# Designing a nanobody against a Chloroflexota nucleotidyltransferase family protein

The target was a nucleotidyltransferase family protein from a Chloroflexota bacterium.

Target sequence: MLAAVILAAGGSSRMGRPKQLLKFRGTSLLRRAIDTAQAVPTDQVIVVLGHAADQLLLECQPTNATVVLNDQWMEGVSTSLRGGLAAVSSEARGVFIYPADMPLVTPEALRELAHRQWVSGRPAAMTEAGGVRGVPVFITRSLFPALMIQEGDVGGAQYLRAHPESVEAVHFNDPDLVRDVDRPEDYARLLELDPDAEFA

Starting nanobody, numbered sequentially along the chain: QVQLQESGGGLVQAGGSLRLSCAASGSGFSIYNAGWYRQAPGKQRELVAAILNDGSTIYANSVKGRFTISRDNAANTVYLQMNSLKPEDTAVYYCNVLARISRRLLLAYWGQGTQVTVSS

The two are predicted to dock like this:
């Protein structure tokens, strides 16, 4: 059994509106992240919401995703990670973790992370693309206790970078795989890939 | 575990009214958000109306002014009053409830659906 934790609790101060609701190819970034996790497939999709949660809940309701509300989201990503991991089914051997603002993550990339973790025997796998190591990551249950005690802005990727002995680094040739949307110009670049883009 | 039972569907002439009900049963939950979705043959399921935790409501443009969503938290029941019905409203109507299971955990539940048929 595999789970996914989609981190969507952060504010969107640089965007001026909830970036999780921005559309790409007809679907919100949040809905795309949920759809990607379901297409792996995963047996449980968990979405962690915080800022603007009530607006975002409408994207989650039709998907059967488990929703975790994090009212401590301003205290750092570790609070969202703890909330998400606490909701993972006891039957899951491991969990994918990635933010909703990475719309080009694919089910194939997630499958490769889980496969490489299994073959390597290490407790985690993490993405290496565009010259950096980061999210998405795949983390086995053996690492949950260490992640549950992290504080501040320490998420799954930050923890794994500090503990490379526990991690299978998985290289992907396409740097777009890990492109995030944080500023309006990031979204504008994303829309260059969308034949159905509309002006808001 | 939460179970949803819809009622109130049926056959009605154009211009008529129906009131759909969705009763949520089970223990250890409260209704956070609720909504009604519909699916016509050959079409995707679409949102008709939602009522949020803060009491605010959302309606599809095609039903604004004709449909009213409401909830009775004491009875764990969600309603859809449908007035001025049109043949285009013909669909299976599904109740969707986002239930709060614990302080931070929300789970979505679906009813089995109730048929609404509007004859011309």
């Amino acid at each position: 059994m595999l789970a996914a934790v989609i981190l969507a609790a952060g504010g969107s101060s640089r965007m001026g509106r909830p970036k999780q609701l921005l559309k790409f190819r007809g679907t919100s970034l949040l809905r795309r992240a949920i759809d990607t996790a379901q297409a792996v497939p995963t047996d449980q999709v968990i979405v962690v919401l915080g800022h603007a949660a009530d607006q975002l809940l409408l994207e989650c309701q039709p998907t059967n995703a488990t929703v975790v509300l994090n009212d401590q989201w301003m205290e750092g990503v570790s609070t969202s990670l703890r909330g998400g991991l606490a909701a993972v089914s006891s039957e899951a051997r491991g969990v994918f973790i990635y933010p909703a603002d990475m719309p080009l993550v694919t089910p194939e990339a997630l499958r490769e992370l889980a496969h490489r973790q299994w073959v390597s025997g290490r407790p985690a796998a993490m993405t290496e693309a565009g010259g950096v190591r980061g999210v998405p990551v795949f983390i086995t249950r053996s690492l949950f206790p260490a992640l549950m005690i992290q504080e501040g802005d320490v998420g799954g990727a930050q923890y794994l970078r500090a503990h490379p002995e526990s991690v299978e680094a998985v290289h992907f040739n396409d740097p777009d795989l890990v492109r995030d949307v944080d500023r309006p110009e990031d979204y504008a670049r994303l829309l260059e890939l969308d034949p159905d883009a509309e002006f808001a | 575990q939460v179970q949803l039972q819809e009622s109130g569907g049926g056959l009605v002439q154009a211009g008529g009214s129906l009131r759909l009900s969705c009763a949520a049963s089970g223990s250890g939950f409260s209704i956070y958000n609720a909504g009604w979705y519909r699916q016509a043959p050959g079409k995707q399921r679409e949102l008709v109306a939602a009522i949020l935790n803060d009491g605010s409501t959302i309606y599809a443009n095609s039903v604004k002014g004709r449909f009213t969503i409401s909830r009775d938290n004491a009875a764990n029941t969600v309603y859809l009053q449908m007035n001025s019905l049109k043949p285009e409203d013909t669909a299976v109507y599904y109740c969707n409830v986002l239930a709060r299971i614990s302080r931070r955990l929300l789970l979505a539940y679906w009813g089995q659906g109730t048929q609404v048929t509007v004859s011309s």

Every structure and outcome here was predicted by computer, and none was measured in a laboratory.

## Contacts with the target's T66 and Q61

Step 1 tried L107→W in the nanobody's CDR3, and the design ranked worse. Leucine had rested against T66, on a strand of the target, whereas the tryptophan variant could not be placed reliably. The large ring may have been hard to accommodate. The starting design remained the parent sequence, the best so far and the basis for the next mutation.

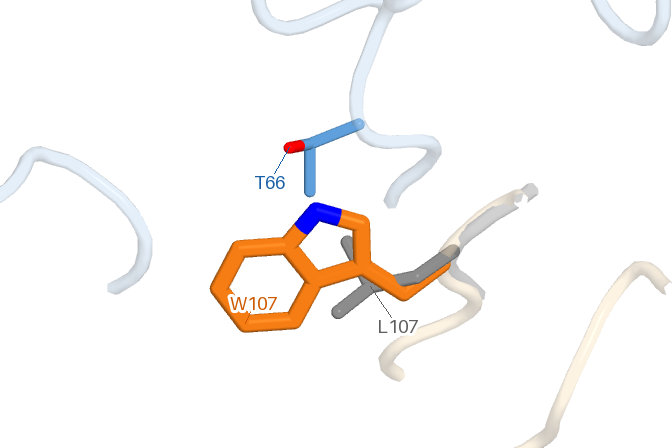
L107→W beside the target's T66, with the old side chain in gray, the new one in orange and target residues in blue. Dashes in these pictures mark polar contacts in a single prediction; only those that persist from model to model count as bonds in the text.

Step 2, A34→G in CDR1, ranked better and was carried forward. Alanine had made no consistent target contact, and glycine only grazed the target's Q61, but the binder's N96 gained a backbone hydrogen bond with that glutamine. Removing a methyl group may have let Q61 settle closer.

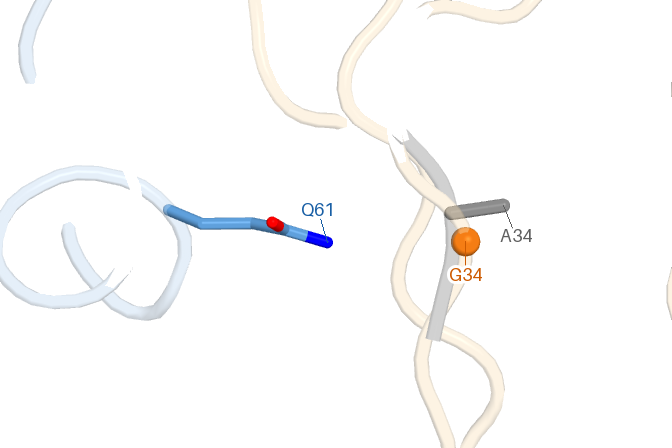
A34→G near the target's Q61.

With A108→I in CDR3, step 3 ranked better and supplied the next parent sequence. Alanine had touched only the target's Q61, while isoleucine also reached T63 and A65 in the loop beyond the helix. The binder's R104 gained a hydrogen bond to Q72, although N96 lost its new bond and L98 and L105 lost some packing. Filling space against the loop probably outweighed those losses.

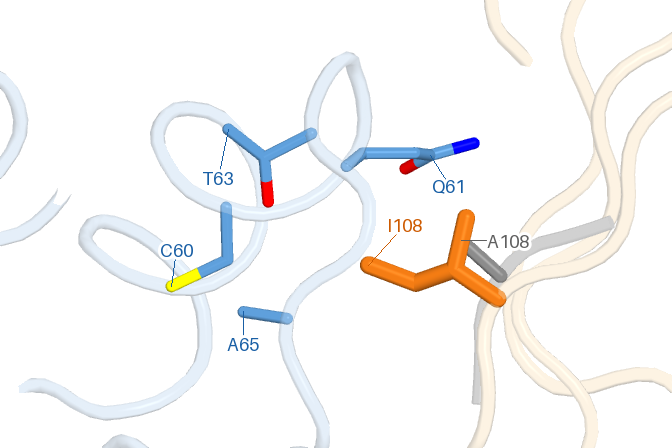
A108→I with the target's C60, Q61, T63 and A65.

Step 4 paired G35→D in CDR1 with I58→V in CDR2 and ranked about the same, so neither was kept. Aspartate hydrogen-bonded to the target's Q61, which glycine had only brushed, while the shorter valine nearly lost touch with the target's L58. The binder's L98 regained Q61, but I108 and W110 lost contacts with the target's loop. Gains and losses may have cancelled.

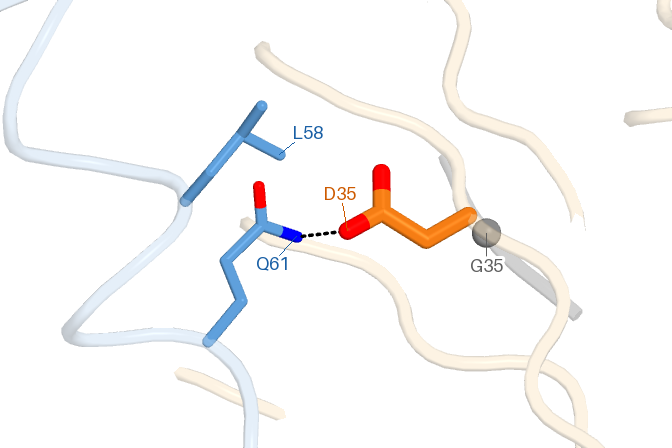
G35→D with the target's L58 and Q61.

## CDR3 along the target's strand

L107→Y, in step 5, ranked worse and was dropped. Tyrosine lay against the target's T66 as leucine had, while the binder's L106 lost contact with the target's L57. Together with the tryptophan result, this suggested that aromatic rings suited position 107 poorly.

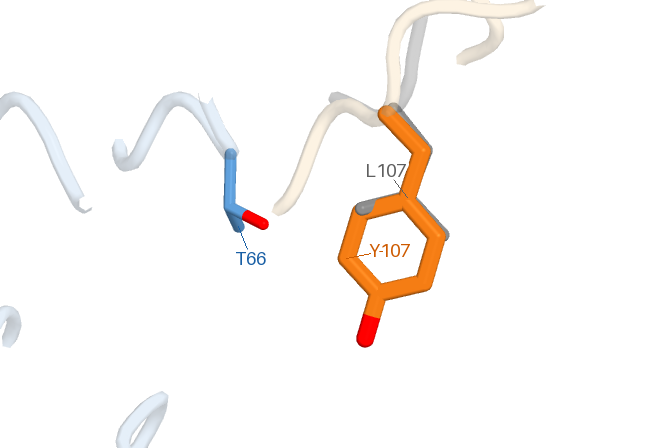
L107→Y beside the target's T66.

Step 6 introduced L105→E in CDR3 and ranked far worse, leaving the parent sequence unchanged. Leucine had skimmed the target's T66, V67 and V68. Glutamate sat more firmly against T66, but the binder's R104 lost its salt bridge to the target's D71. A negative charge may have been unwelcome near this acidic residue, or may have competed for the arginine.

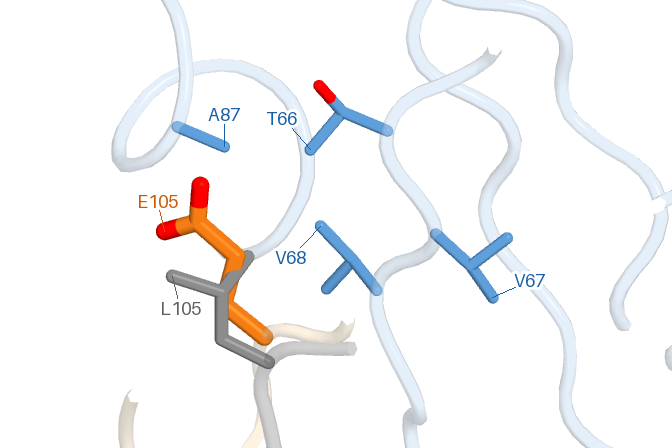
L105→E with the target's T66, V67, V68 and A87.

In step 7, R104→H in CDR3 ranked level with the parent sequence and was not adopted. Histidine gave up arginine's salt bridge to the target's D71 and hydrogen bond to Q72. It kept the main-chain pairing with the target's L69 and added a hydrogen bond to that residue's backbone. The salt bridge thus seemed replaceable, so its loss alone was unlikely to explain step 6.

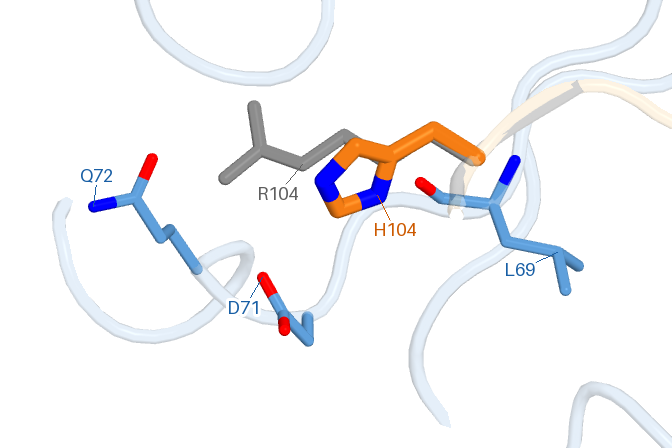
R104→H with the target's L69, D71 and Q72.

Step 8 tested L107→K, which ranked better and entered the parent sequence. Lysine leaned on the target's T66, as leucine had, while the binder lost the R104 bond to Q72 and the L106 contact with L57. These contacts did not explain the gain, and tyrosine had lost the same L57 contact with the opposite outcome. Perhaps a flexible chain with a water-friendly tip suited this site better than leucine or a ring.

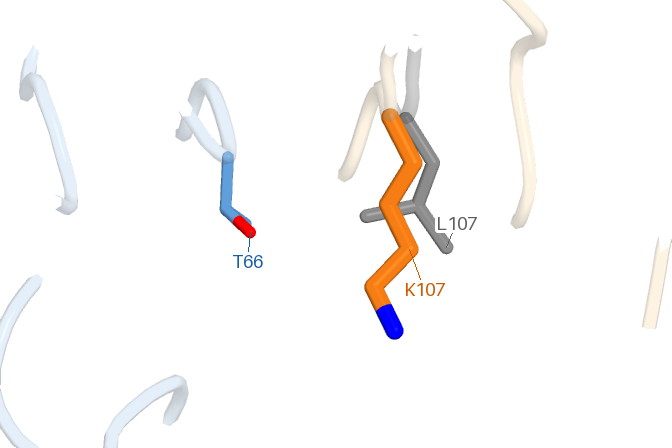
L107→K beside the target's T66.

## The target's helix and adjoining loop

Step 9, I108→R, ranked far worse and was discarded. Isoleucine had been nestled against the target's C60, Q61 and T63, but with arginine no dependable binding arrangement was predicted. A long, charged side chain probably could not fit where a compact hydrophobic one had, even though lysine had been favored just next door.

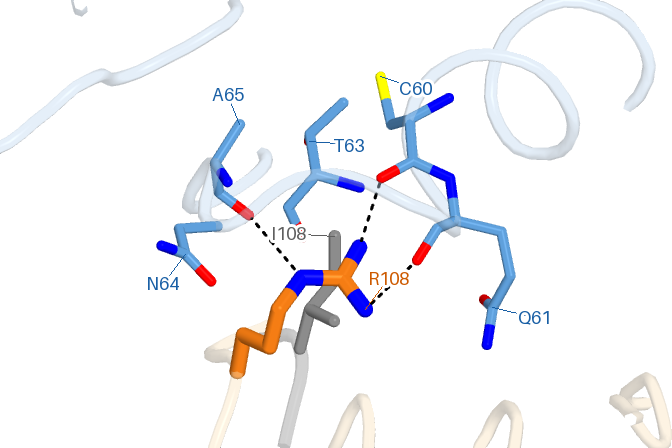
I108→R with the target's C60, Q61, T63, N64 and A65.

Combining G34→D with L105→A in step 10 gave a design that ranked far worse, and both were set aside. Aspartate, like glycine, hardly met the target's Q61. Alanine lost leucine's contact with the target's T66 and only brushed V67. The binder's L106 recovered L57, but R103 lost a salt bridge that it had by then formed with D71. Either crowding at 34 or reduced packing at 105 could have been responsible.

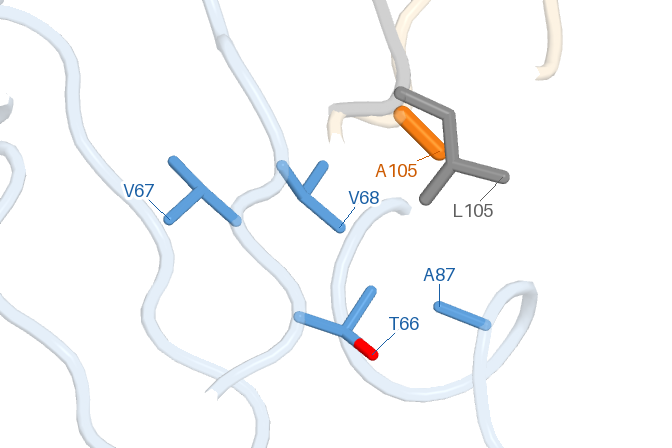
L105→A with the target's T66, V67, V68 and A87.

Step 11 made two CDR3 mutations, L98→D and L106→I, and ranked far worse, so the parent sequence stood. Aspartate stayed against the target's L57 and added a hydrogen bond to Q61, while isoleucine preserved the backbone pairing with V67 and the packing on L69. Despite small gains elsewhere, the binder's N33 and N96 each lost a bond to Q61, and its I58 left the target's L58. Burying a charge beside L57 was a plausible cost, though neither mutation was tested alone.

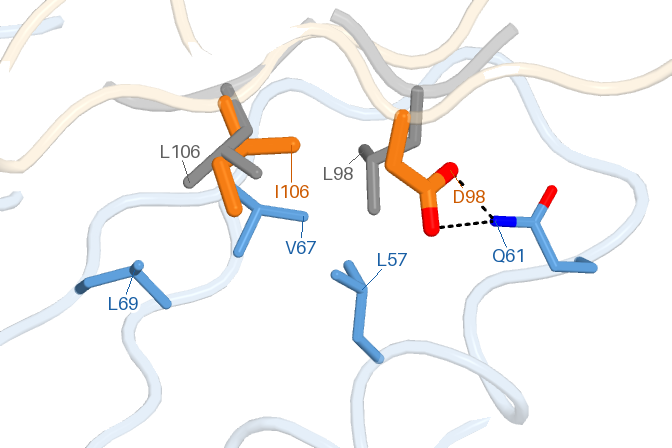
L98→D and L106→I with the target's L57, Q61, V67 and L69.

Step 12 combined L52→R in CDR2 with L98→V in CDR3. It ranked better, and both joined the parent sequence. Arginine took over leucine's packing on the target's L58, while valine kept the contact with L57 and added Q61. The binder's G34 gained a backbone hydrogen bond to Q61, and L106 returned to L57. The helix appeared more snugly seated, but the credit could not be divided between the mutations.

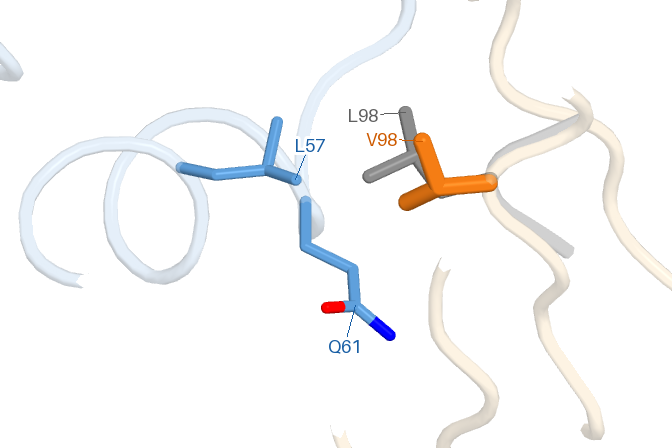
L98→V with the target's L57 and Q61.

I108→S ranked worse in step 13 and was not retained. Serine exchanged isoleucine's packing against the target's C60, Q61 and T63 for a hydrogen bond to the Q61 backbone. The binder's G34 also lost its bond to Q61, and W110 its bond to the T63 backbone. As with the original alanine, a small side chain seemed to leave this site underfilled.

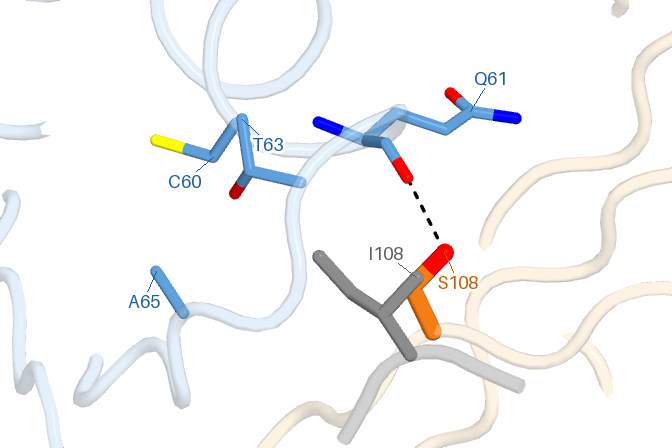
I108→S with the target's C60, Q61, T63 and A65.

Step 14 brought together G34→S and I108→L and ranked far worse, so neither went forward. Serine lost glycine's backbone hydrogen bond to the target's Q61, whereas leucine kept isoleucine's contacts and also reached the target's A65. Trouble at position 34 would fit the earlier preference for glycine, but leucine's different branching could also have mattered.

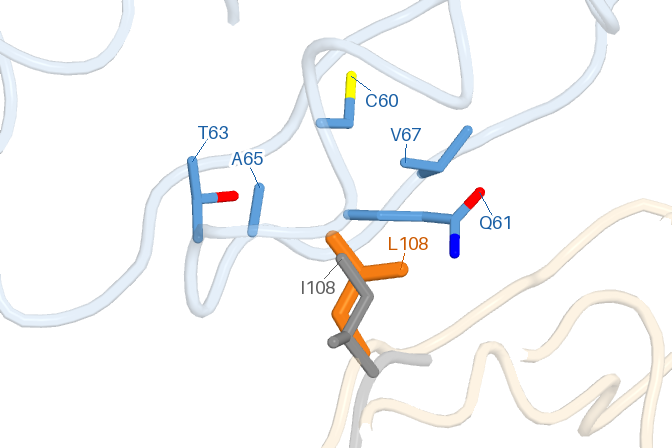
I108→L with the target's C60, Q61, T63, A65 and V67.

## Around the target's L57, L58 and Q61

In step 15, R52→Y ranked far worse, and arginine stayed. Tyrosine still lay against the target's L58, but the binder's I58 no longer did. The rigid ring may have disrupted a shared contact that both leucine and arginine had allowed at position 52.

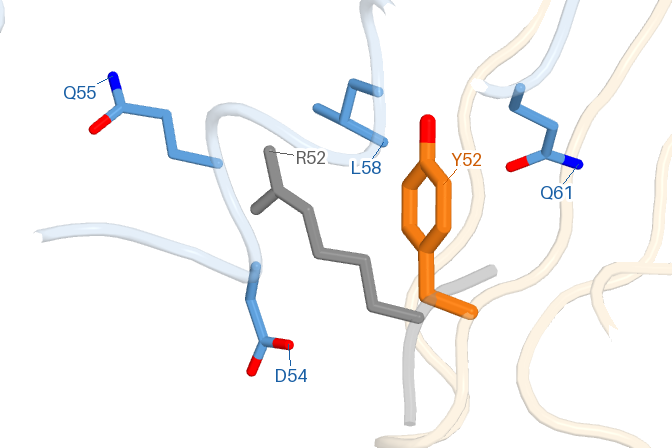
R52→Y with the target's D54, Q55, L58 and Q61.

The mutation in step 16, L106→Y, ranked worse and was left behind. Leucine had packed against the target's L57, V67 and L69, bridging helix and strand. Tyrosine kept the backbone bond to V67 but stopped packing against it, and the binder's L105 slipped off T66. The flat ring apparently matched this hydrophobic patch less well.

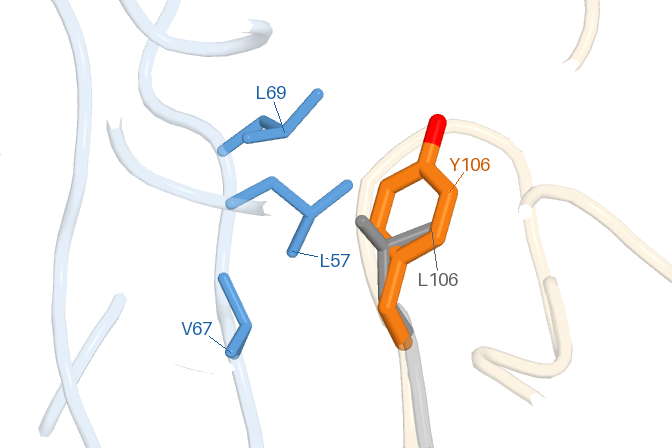
L106→Y with the target's L57, V67 and L69.

Step 17 placed N96→Y in CDR3 and ranked far worse, leaving asparagine in the parent sequence. Asparagine had hydrogen-bonded to both the side chain and backbone of the target's Q61. Tyrosine bonded to and leaned on Q61 but lost the backbone bond. The binder's G34, R52 and I108 also lost contacts with Q61, L58 and T63 respectively, suggesting that the extra bulk pushed the surfaces apart.

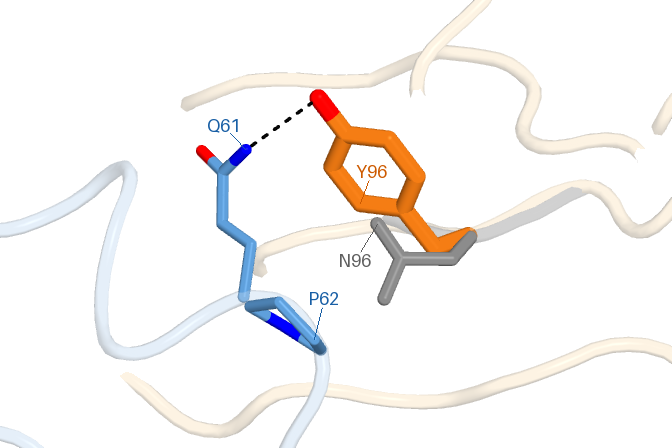
N96→Y with the target's Q61 and P62.

With G35→Q, step 18 ranked far worse and was not kept. Glutamine reached the target's L58, and the binder's framework residue Y37 moved from P62 to contacts with L58 and Q61. Meanwhile the binder's N33 and G34 lost their hydrogen bonds to Q61. Since the shorter aspartate had been tolerated in step 4, alongside another mutation, glutamine's length may have been what disturbed this arrangement.

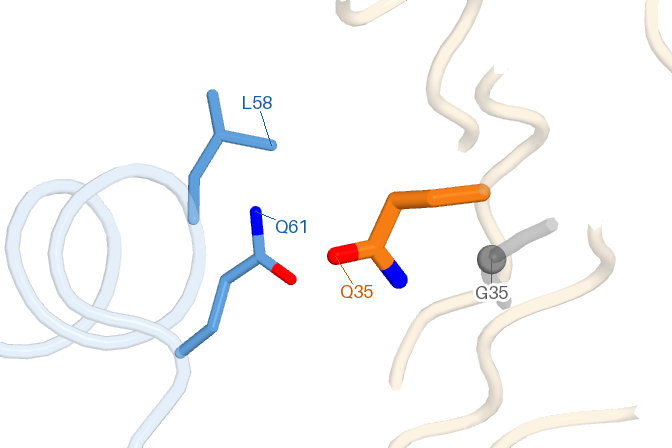
G35→Q with the target's L58 and Q61.

## The whole interface

The best design came from step 12 and carried A34→G, L52→R, L98→V, L107→K and A108→I. It ranked far better than the starting nanobody, and its interface was predicted with confidence.

Final nanobody: QVQLQESGGGLVQAGGSLRLSCAASGSGFSIYNGGWYRQAPGKQRELVAAIRNDGSTIYANSVKGRFTISRDNAANTVYLQMNSLKPEDTAVYYCNVVARISRRLLKIYWGQGTQVTVSS

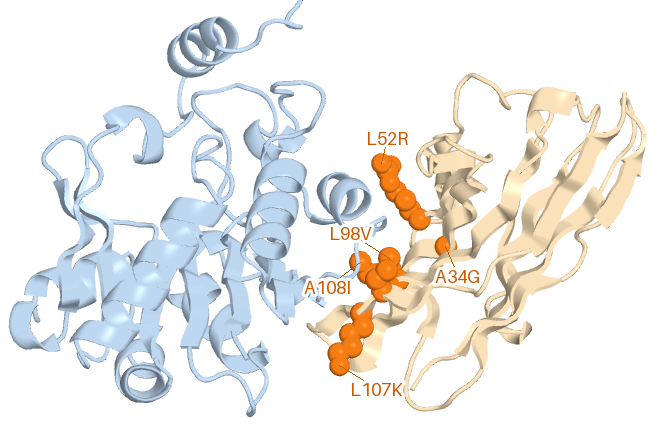
The final complex, with the target in pale blue, the binder in pale orange and side chains that differ from the start as orange spheres.

The predictions favored a binder that closely surrounded the target's Q61. The binder's N33, G34 and N96 supplied hydrogen bonds there, with glycine at 34 and a small polar side chain at 96 the preferred choices. Along the same helix, the binder's Y32 bonded to D54 and joined V98 against L57, while its R52 and I58 shared the target's L58. Position 108 favored the compact, hydrophobic isoleucine over alanine, serine or arginine, and the framework residues Y37 and W110 covered the target's P62.

Along the target's strand, the predictions favored backbone pairing from binder positions 104 and 106 to L69 and V67, with leucine at both 105 and 106 for packing. The binder's R103 supplied the salt bridge to D71, position 104 tolerated histidine, and lysine ranked best of the residues tried at 107.

The predictions argued against aromatic rings at binder positions 52, 96, 106 and 107, glutamine at 35 and glutamate at 105. Aspartate at 34 or 98 and serine at 34 were also suspect, though each was tried only alongside another mutation. Above all, a new contact was seldom worth disturbing the existing hydrogen bonds to the target's Q61, unless it came with a gain in packing like that of isoleucine at 108.